Student: One glutamate stands out on this target, lying on a strand beside a hydrophobic patch. The protein is the lipoyl-binding domain of glycine cleavage system H protein from Aliivibrio fischeri.

Target: TVTVGISDHAQGLLGDVVFVDLPEVDDEVTTGEGFSLVESVKAASDIYSPVTGVIVEINEELEDSPELVNEEPYESGWIARIK

Starting nanobody: QVQLAETGGGLVQPGGARTLSCAASESVSKIPVMGWYRQAPGKPRELVAEIFKFGVTNYGDSLKGRFTISRDNAANTVNLQMNNLAPEDTALYYCNARLYHRAKRYDYWGQGTQVTVSS

Here is the predicted structure of the unmutated complex.
Amino acid sequence: TVTVGISDHAQGLLGDVVFVDLPEVDDEVTTGEGFSLVESVKAASDIYSPVTGVIVEINEELEDSPELVNEEPYESGWIARIK
Amino acid sequence: QVQLAETGGGLVQPGGARTLSCAASESVSKIPVMGWYRQAPGKPRELVAEIFKFGVTNYGDSLKGRFTISRDNAANTVNLQMNNLAPEDTALYYCNARLYHRAKRYDYWGQGTQVTVSS
């Protein structure tokens, strides 16, 4: 199981995140293809999957607290877990 | 499925201005990315402008300062204001909507509206 999010470097370039377009559990993803989108106050970026698999968990906290992507990119700011 | 309809094309003189409008079958406030692309004869389709759900915009490299994209939630349209038009801007202009469904990216296109800049 792989946890996918944005690196600390990438969140710094984006600026304050205001929206994460979360996928759904059971969605299928393919290595290198975009599956989600992040929008900040100044920029937007697609989120690409590092693996091919099925989403088994999403971070629903990002619906109300997208700033966790900036504040805790490796902890509470994760986006999806893929098996 | 998102259906898109472009209006506002036509003939315009060099230096002139024109606003293109794109009506969508879904609420434009709910679509993550909408944009305008153009294709001149013999050239690949290229990005003109895009606008993200919360208002971030991105413009094609050669279009700086002349074109402005905006969203009108009340009219349910995404608009492209084009100023100081030149013959090089002659193209078929397409509206685009981009969204994710089941973690897959989908792009929807209108049929296009022609803008012709001639003396």

How do they meet?

Tutor: Every structure and outcome here is computed, not measured. Numbering is sequential along each chain, not an antibody scheme. That glutamate, Glu39, hydrogen-bonds to the backbone of the binder's CDR2 loop, while CDR3 lies across target Gly34 to Leu37 and reaches Asp27 and Asp46.

Student: With this nanobody as the baseline, is binding preserved, improved or reduced following F52S+V56I+A103W?

Tutor: Greatly reduced, in the prediction, with no reliable pose. In CDR2, Phe52 packed against target Leu37, Glu39 and Ala44, and Val56 against Glu39, Lys42 and Ala43. CDR3's Ala103 rested on target Asp27 and Phe35. Serine may leave a hollow, or tryptophan may not fit.

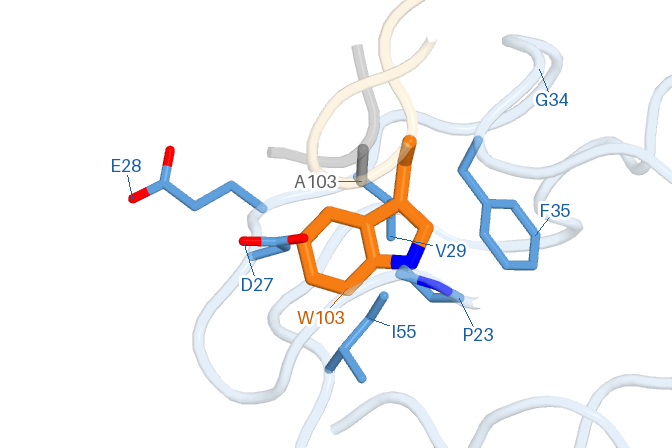
A103W near target Asp27 and Phe35, overlaid on the earlier pose, with the old side chain gray, the new orange and target residues blue. Dashes in these pictures mark polar contacts in a single prediction; some don't hold up in repeat predictions, and the text doesn't count them.

Student: Is F52R+R98E likely to make the binder stickier?

Tutor: No, likely far less sticky, and the docking becomes uncertain. Arginine puts charge where Phe52 covered target Leu37, while CDR3's Arg98, which grazed target Asp46, turns negative. Either could hurt.

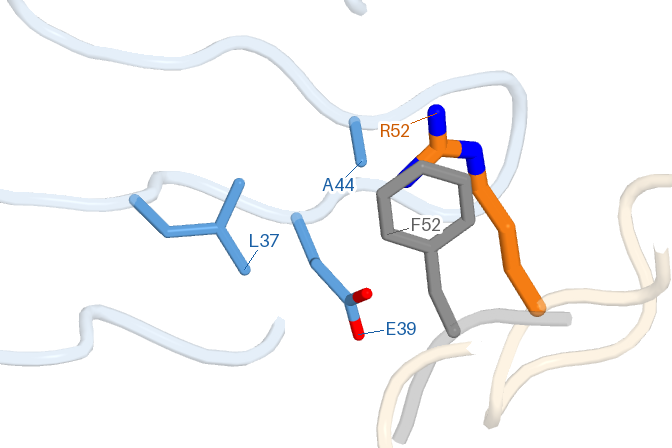
F52R beside target Leu37, Glu39 and Ala44.

Student: Sort P32S+F52L: stronger binder, weaker binder or no change?

Tutor: A predicted weaker binder, without a dependable pose. CDR1's Pro32 only brushed target Asp21 and Leu37, but may stiffen its loop. Leucine keeps position 52 hydrophobic, yet lacks the ring's flat face.

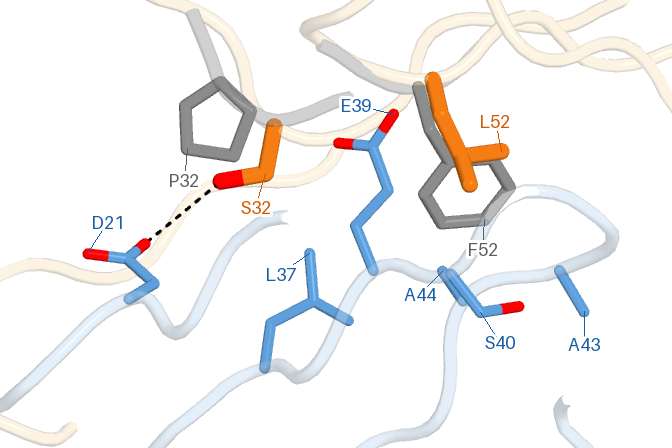
P32S+F52L near target Asp21, Leu37, Glu39 and Ala44.

Student: What does K53L do to binding?

Tutor: It is predicted to improve it, and becomes the baseline. Like lysine, this CDR2 leucine packs on target Phe19 and bonds to Glu39 through its backbone. The contacts don't explain the gain, though an uncharged side chain may suit Phe19 better.

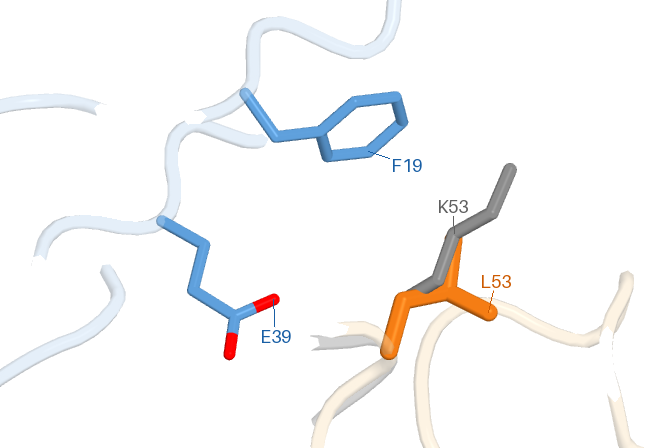
K53L beside target Phe19 and Glu39.

Student: Would L53V+Y100L be stickier?

Tutor: No, likely much less sticky, with no settled pose. CDR3's Tyr100 covered target Gly34 through Leu37 and hydrogen-bonded to Asp46, which leucine's side chain cannot do. The shorter valine might also reach target Phe19 poorly.

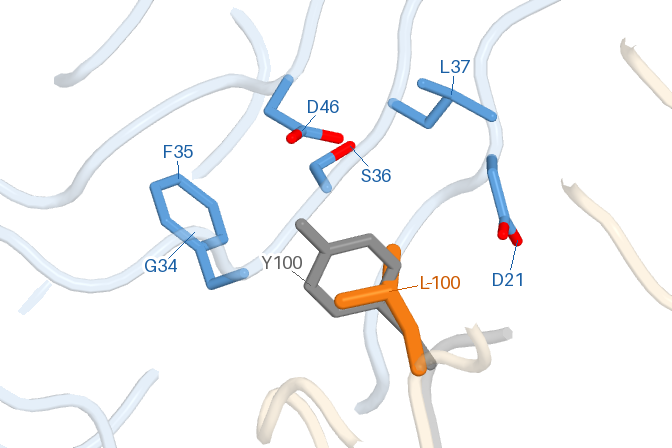
Y100L near target Gly34 through Leu37 and Asp46.

Student: Which bin for F54Y+Y106S?

Tutor: No appreciable change is predicted, so the baseline stays. CDR2's Tyr54 keeps phenylalanine's packing on target Val18, Phe19 and Glu39, and its backbone bond to Glu39. CDR3 position 106 has no consistent contact before or after.

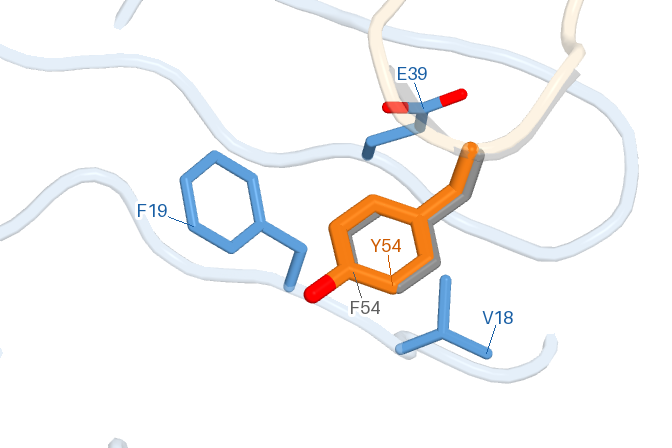
F54Y beside target Val18, Phe19 and Glu39.

Student: How does binding fare with R102Y+K104W?

Tutor: The modelled binding falls sharply, and no convincing pose emerges. In CDR3, Arg102 formed a salt bridge with target Asp27, and Lys104 bonded to the backbone of target Glu28. Bulky neutral rings probably suit this acidic edge less well.

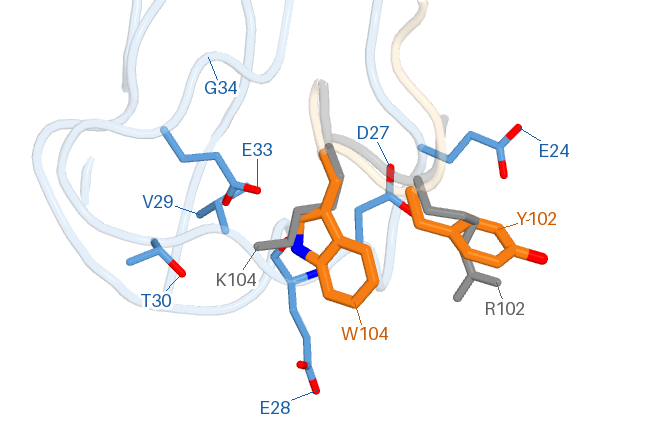
R102Y+K104W near target Glu24, Asp27, Glu28 and Glu33.

Student: Does Y100L+R105T add stickiness?

Tutor: No, expect far less. Leu100 packs on target Asp21, Phe35 and Ser36, but loses Gly34, Leu37 and the Asp46 hydrogen bond. CDR3 position 105 merely trades a glancing contact with target Asp46 for one with Gly34. Both Y100L variants suffer, which implicates the tyrosine's loss without isolating it.

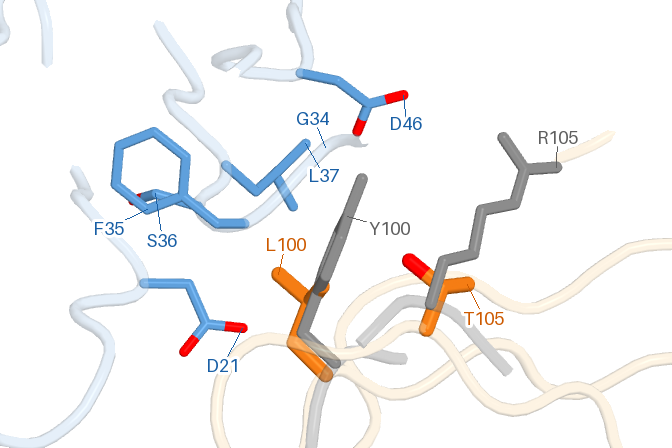
Y100L+R105T near target Phe35, Ser36, Leu37 and Asp46.

Student: Stronger, weaker or unchanged with G55A+R105Y?

Tutor: Essentially unchanged in the prediction, and not kept. CDR2's Gly55 had a backbone bond to target Glu39, which alanine only skims. Tyr105 makes no lasting contact, so Arg105 looks dispensable.

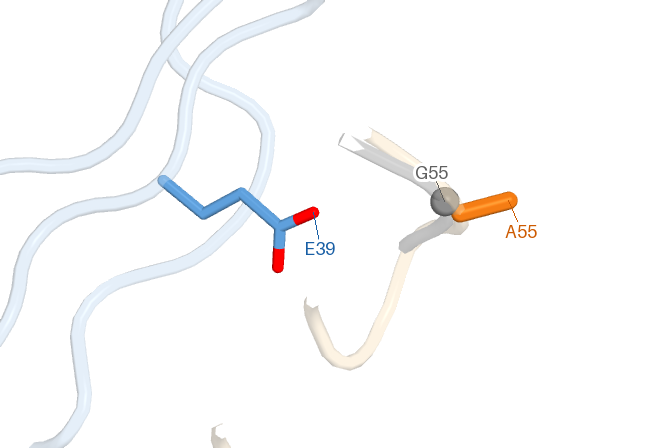
G55A beside target Glu39.

Student: Is binding preserved, improved or reduced by F54Y+R105E?

Tutor: Improved, as computed, making this the baseline. Tyr54 again holds target Val18, Phe19 and Glu39 as phenylalanine did. Glu105 sits near target Asp46, where like charges should repel. The contacts leave this gain unexplained.

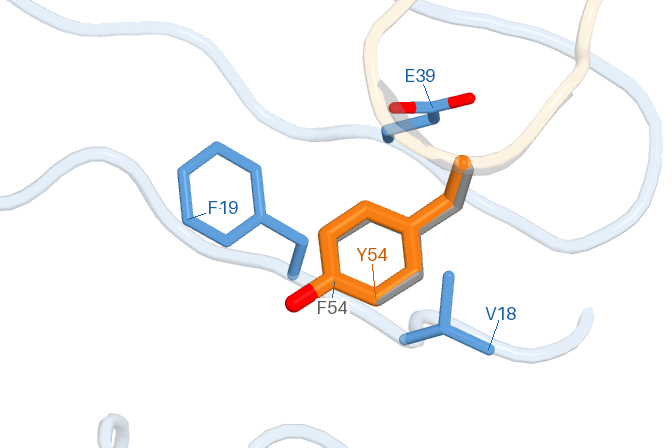
F54Y with target Val18, Phe19 and Glu39.

Student: Is Y54F+R102K+A103G likely to stick better?

Tutor: No, likely far worse. Phe54 keeps the same contacts, but Lys102 loses arginine's salt bridges to target Glu24 and Asp27. Gly103 retains its backbone bond to Asp27 while giving up packing there and on target Phe35. Binder Lys104 also releases target Glu28. CDR3 seems to loosen despite keeping its charge.

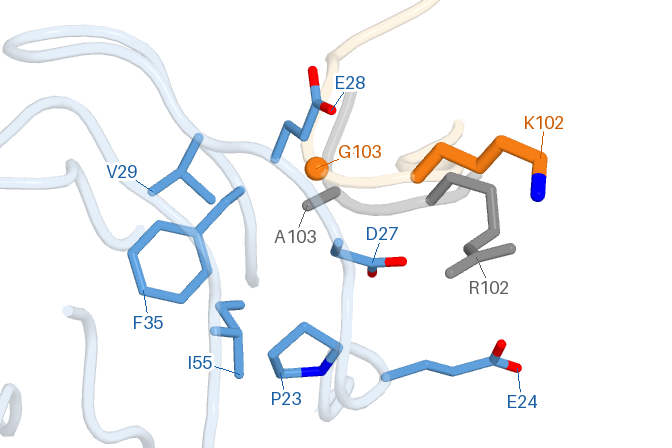
R102K+A103G near target Glu24, Asp27, Glu28 and Phe35.

Student: Where does F52Y+Y54N belong?

Tutor: Among the much weaker binders, by prediction, with no trustworthy pose. Asparagine removes the ring covering target Val18 and Phe19, and Tyr52 adds a hydroxyl around target Leu37 and Ala44. Their effects can't be separated.

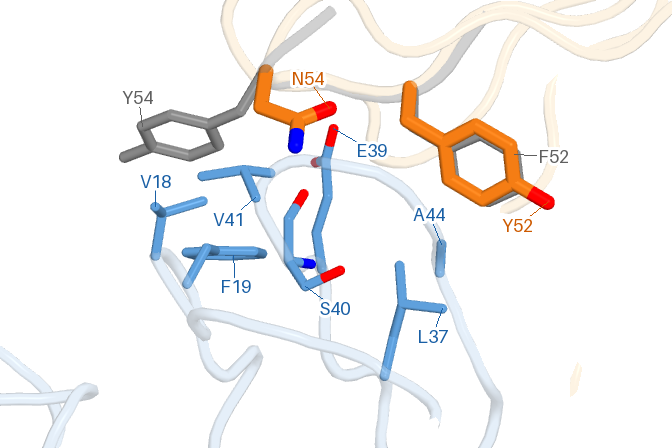
F52Y+Y54N overlaid on the earlier pose, near target Val18, Phe19, Leu37 and Ala44.

Student: What happens to binding after V33I+A103Y+K104T?

Tutor: It is predicted to drop steeply, leaving the pose unresolved. CDR1's Val33 only grazed target Leu37. Tyrosine may crowd Ala103's spot against target Asp27 and Phe35, while threonine cannot replace Lys104's salt bridge to target Glu33 and may miss its bonds to Glu28 and Thr30.

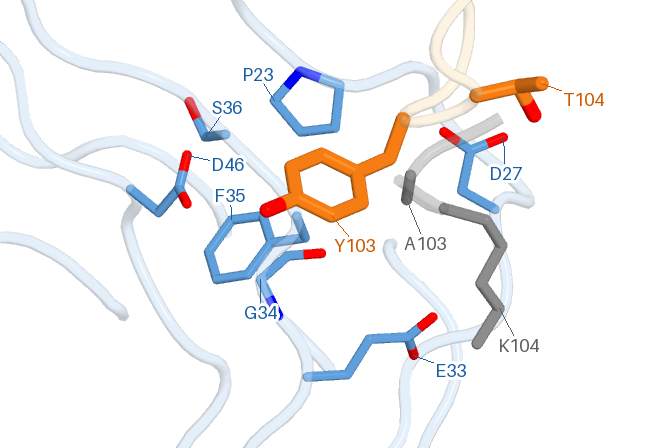
A103Y+K104T near target Asp27, Glu33 and Phe35.

Student: Any stickier with V28I+Y54N?

Tutor: No, likely far less sticky, again without a clear pose. CDR1's Val28 had no stable contact, so suspicion falls on Y54N. A small amide probably cannot cover target Val18 and Phe19 as a ring does.

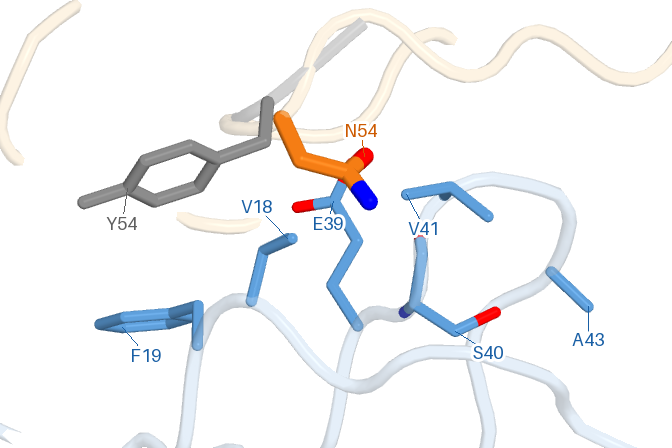
Y54N overlaid on the earlier pose, near target Val18, Phe19 and Glu39.

Student: How would you sort H101R?

Tutor: About no change is predicted, so the baseline stands. CDR3's His101 had no regular partner. Arginine forms salt bridges with target Glu24 and Glu63, and hydrogen bonds with Asp21, Leu22 and Pro23. Meanwhile binder Arg102 stops packing on target Asp27. New contacts need not bring a net gain.

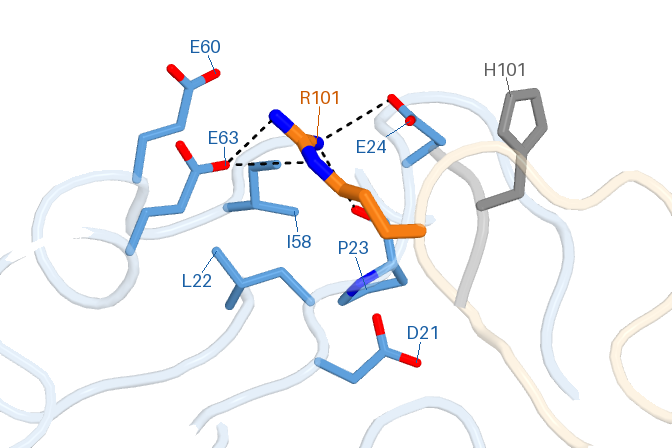
H101R near target Asp21, Leu22, Glu24 and Glu63, with the old binder overlaid on the new pose.

Student: Does L53Q+H101R+R102H preserve, improve or reduce binding?

Tutor: It improves predicted binding and becomes the baseline. Arg101 again engages target Asp21, Leu22, Glu24 and Glu63. His102 exchanges arginine's salt bridges for hydrogen bonds and packing with Glu24. Gln53 leaves target Phe19 but keeps its backbone bond to Glu39.

The pose shifts: binder Pro32 settles on target Phe19 and Asp21, and Val56 reaches target Ala44, while Ala103 and Lys104 let go of target Asp27 and Glu28. Perhaps histidine accommodates Arg101 better than a neighbouring arginine does, but no single mutation can take credit.

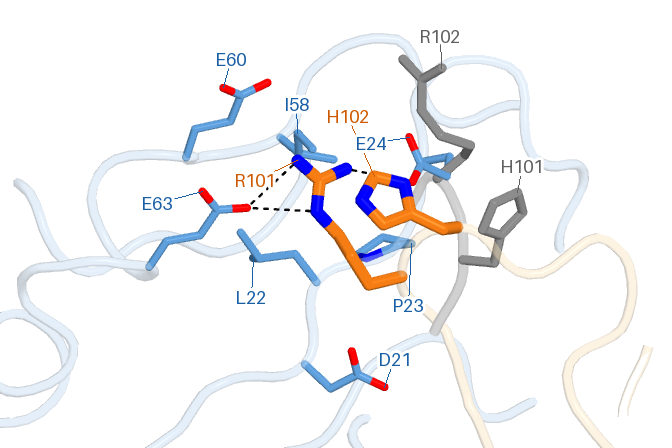
H101R+R102H near target Asp21, Leu22, Glu24 and Glu63, with the old binder overlaid on the new pose.

Student: Which design is best overall?

Tutor: That one, carrying K53Q+F54Y+H101R+R102H+R105E. Its predicted binding is far better than the start's, though the modelled interface is only moderately certain.

Final nanobody: QVQLAETGGGLVQPGGARTLSCAASESVSKIPVMGWYRQAPGKPRELVAEIFQYGVTNYGDSLKGRFTISRDNAANTVNLQMNNLAPEDTALYYCNARLYRHAKEYDYWGQGTQVTVSS

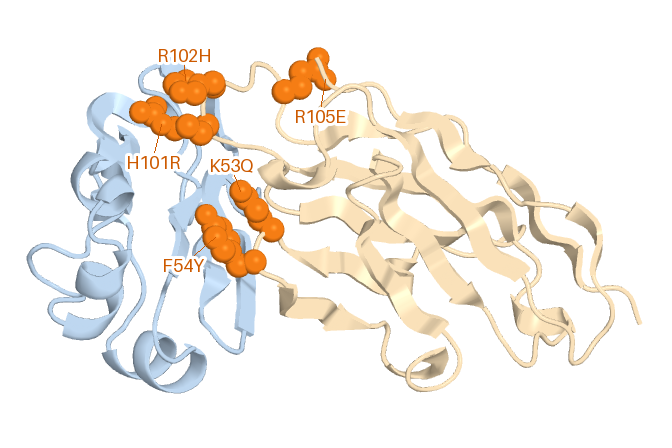
The final complex, target pale blue and binder pale orange, with side chains that differ from the start as orange spheres.

Student: So what does this target want?

Tutor: The predictions favor a CDR2 backbone that hydrogen-bonds to target Glu39, supported by aromatic rings: binder Phe52 on target Leu37 and Ala44, and tyrosine or phenylalanine at 54 on target Val18 and Phe19. Binder position 53 works as leucine or, in the shifted pose, glutamine.

In CDR3 they favor Tyr100, spanning target Gly34 to Leu37 and bonding to Asp46, which also forms a salt bridge with binder Arg98 in the final design. The acidic edge suits hydrogen-bond donors and well-placed positive charge, here binder Arg101 together with His102 at target Glu24 and Glu63. Charge alone is a poor guide, since binder Glu105 is accepted near target Asp46.

They argue against replacing Phe52, losing the rings at 54 or 100, or putting bulky aromatics at binder positions 102 to 104, although each warning comes from mutations made in combination.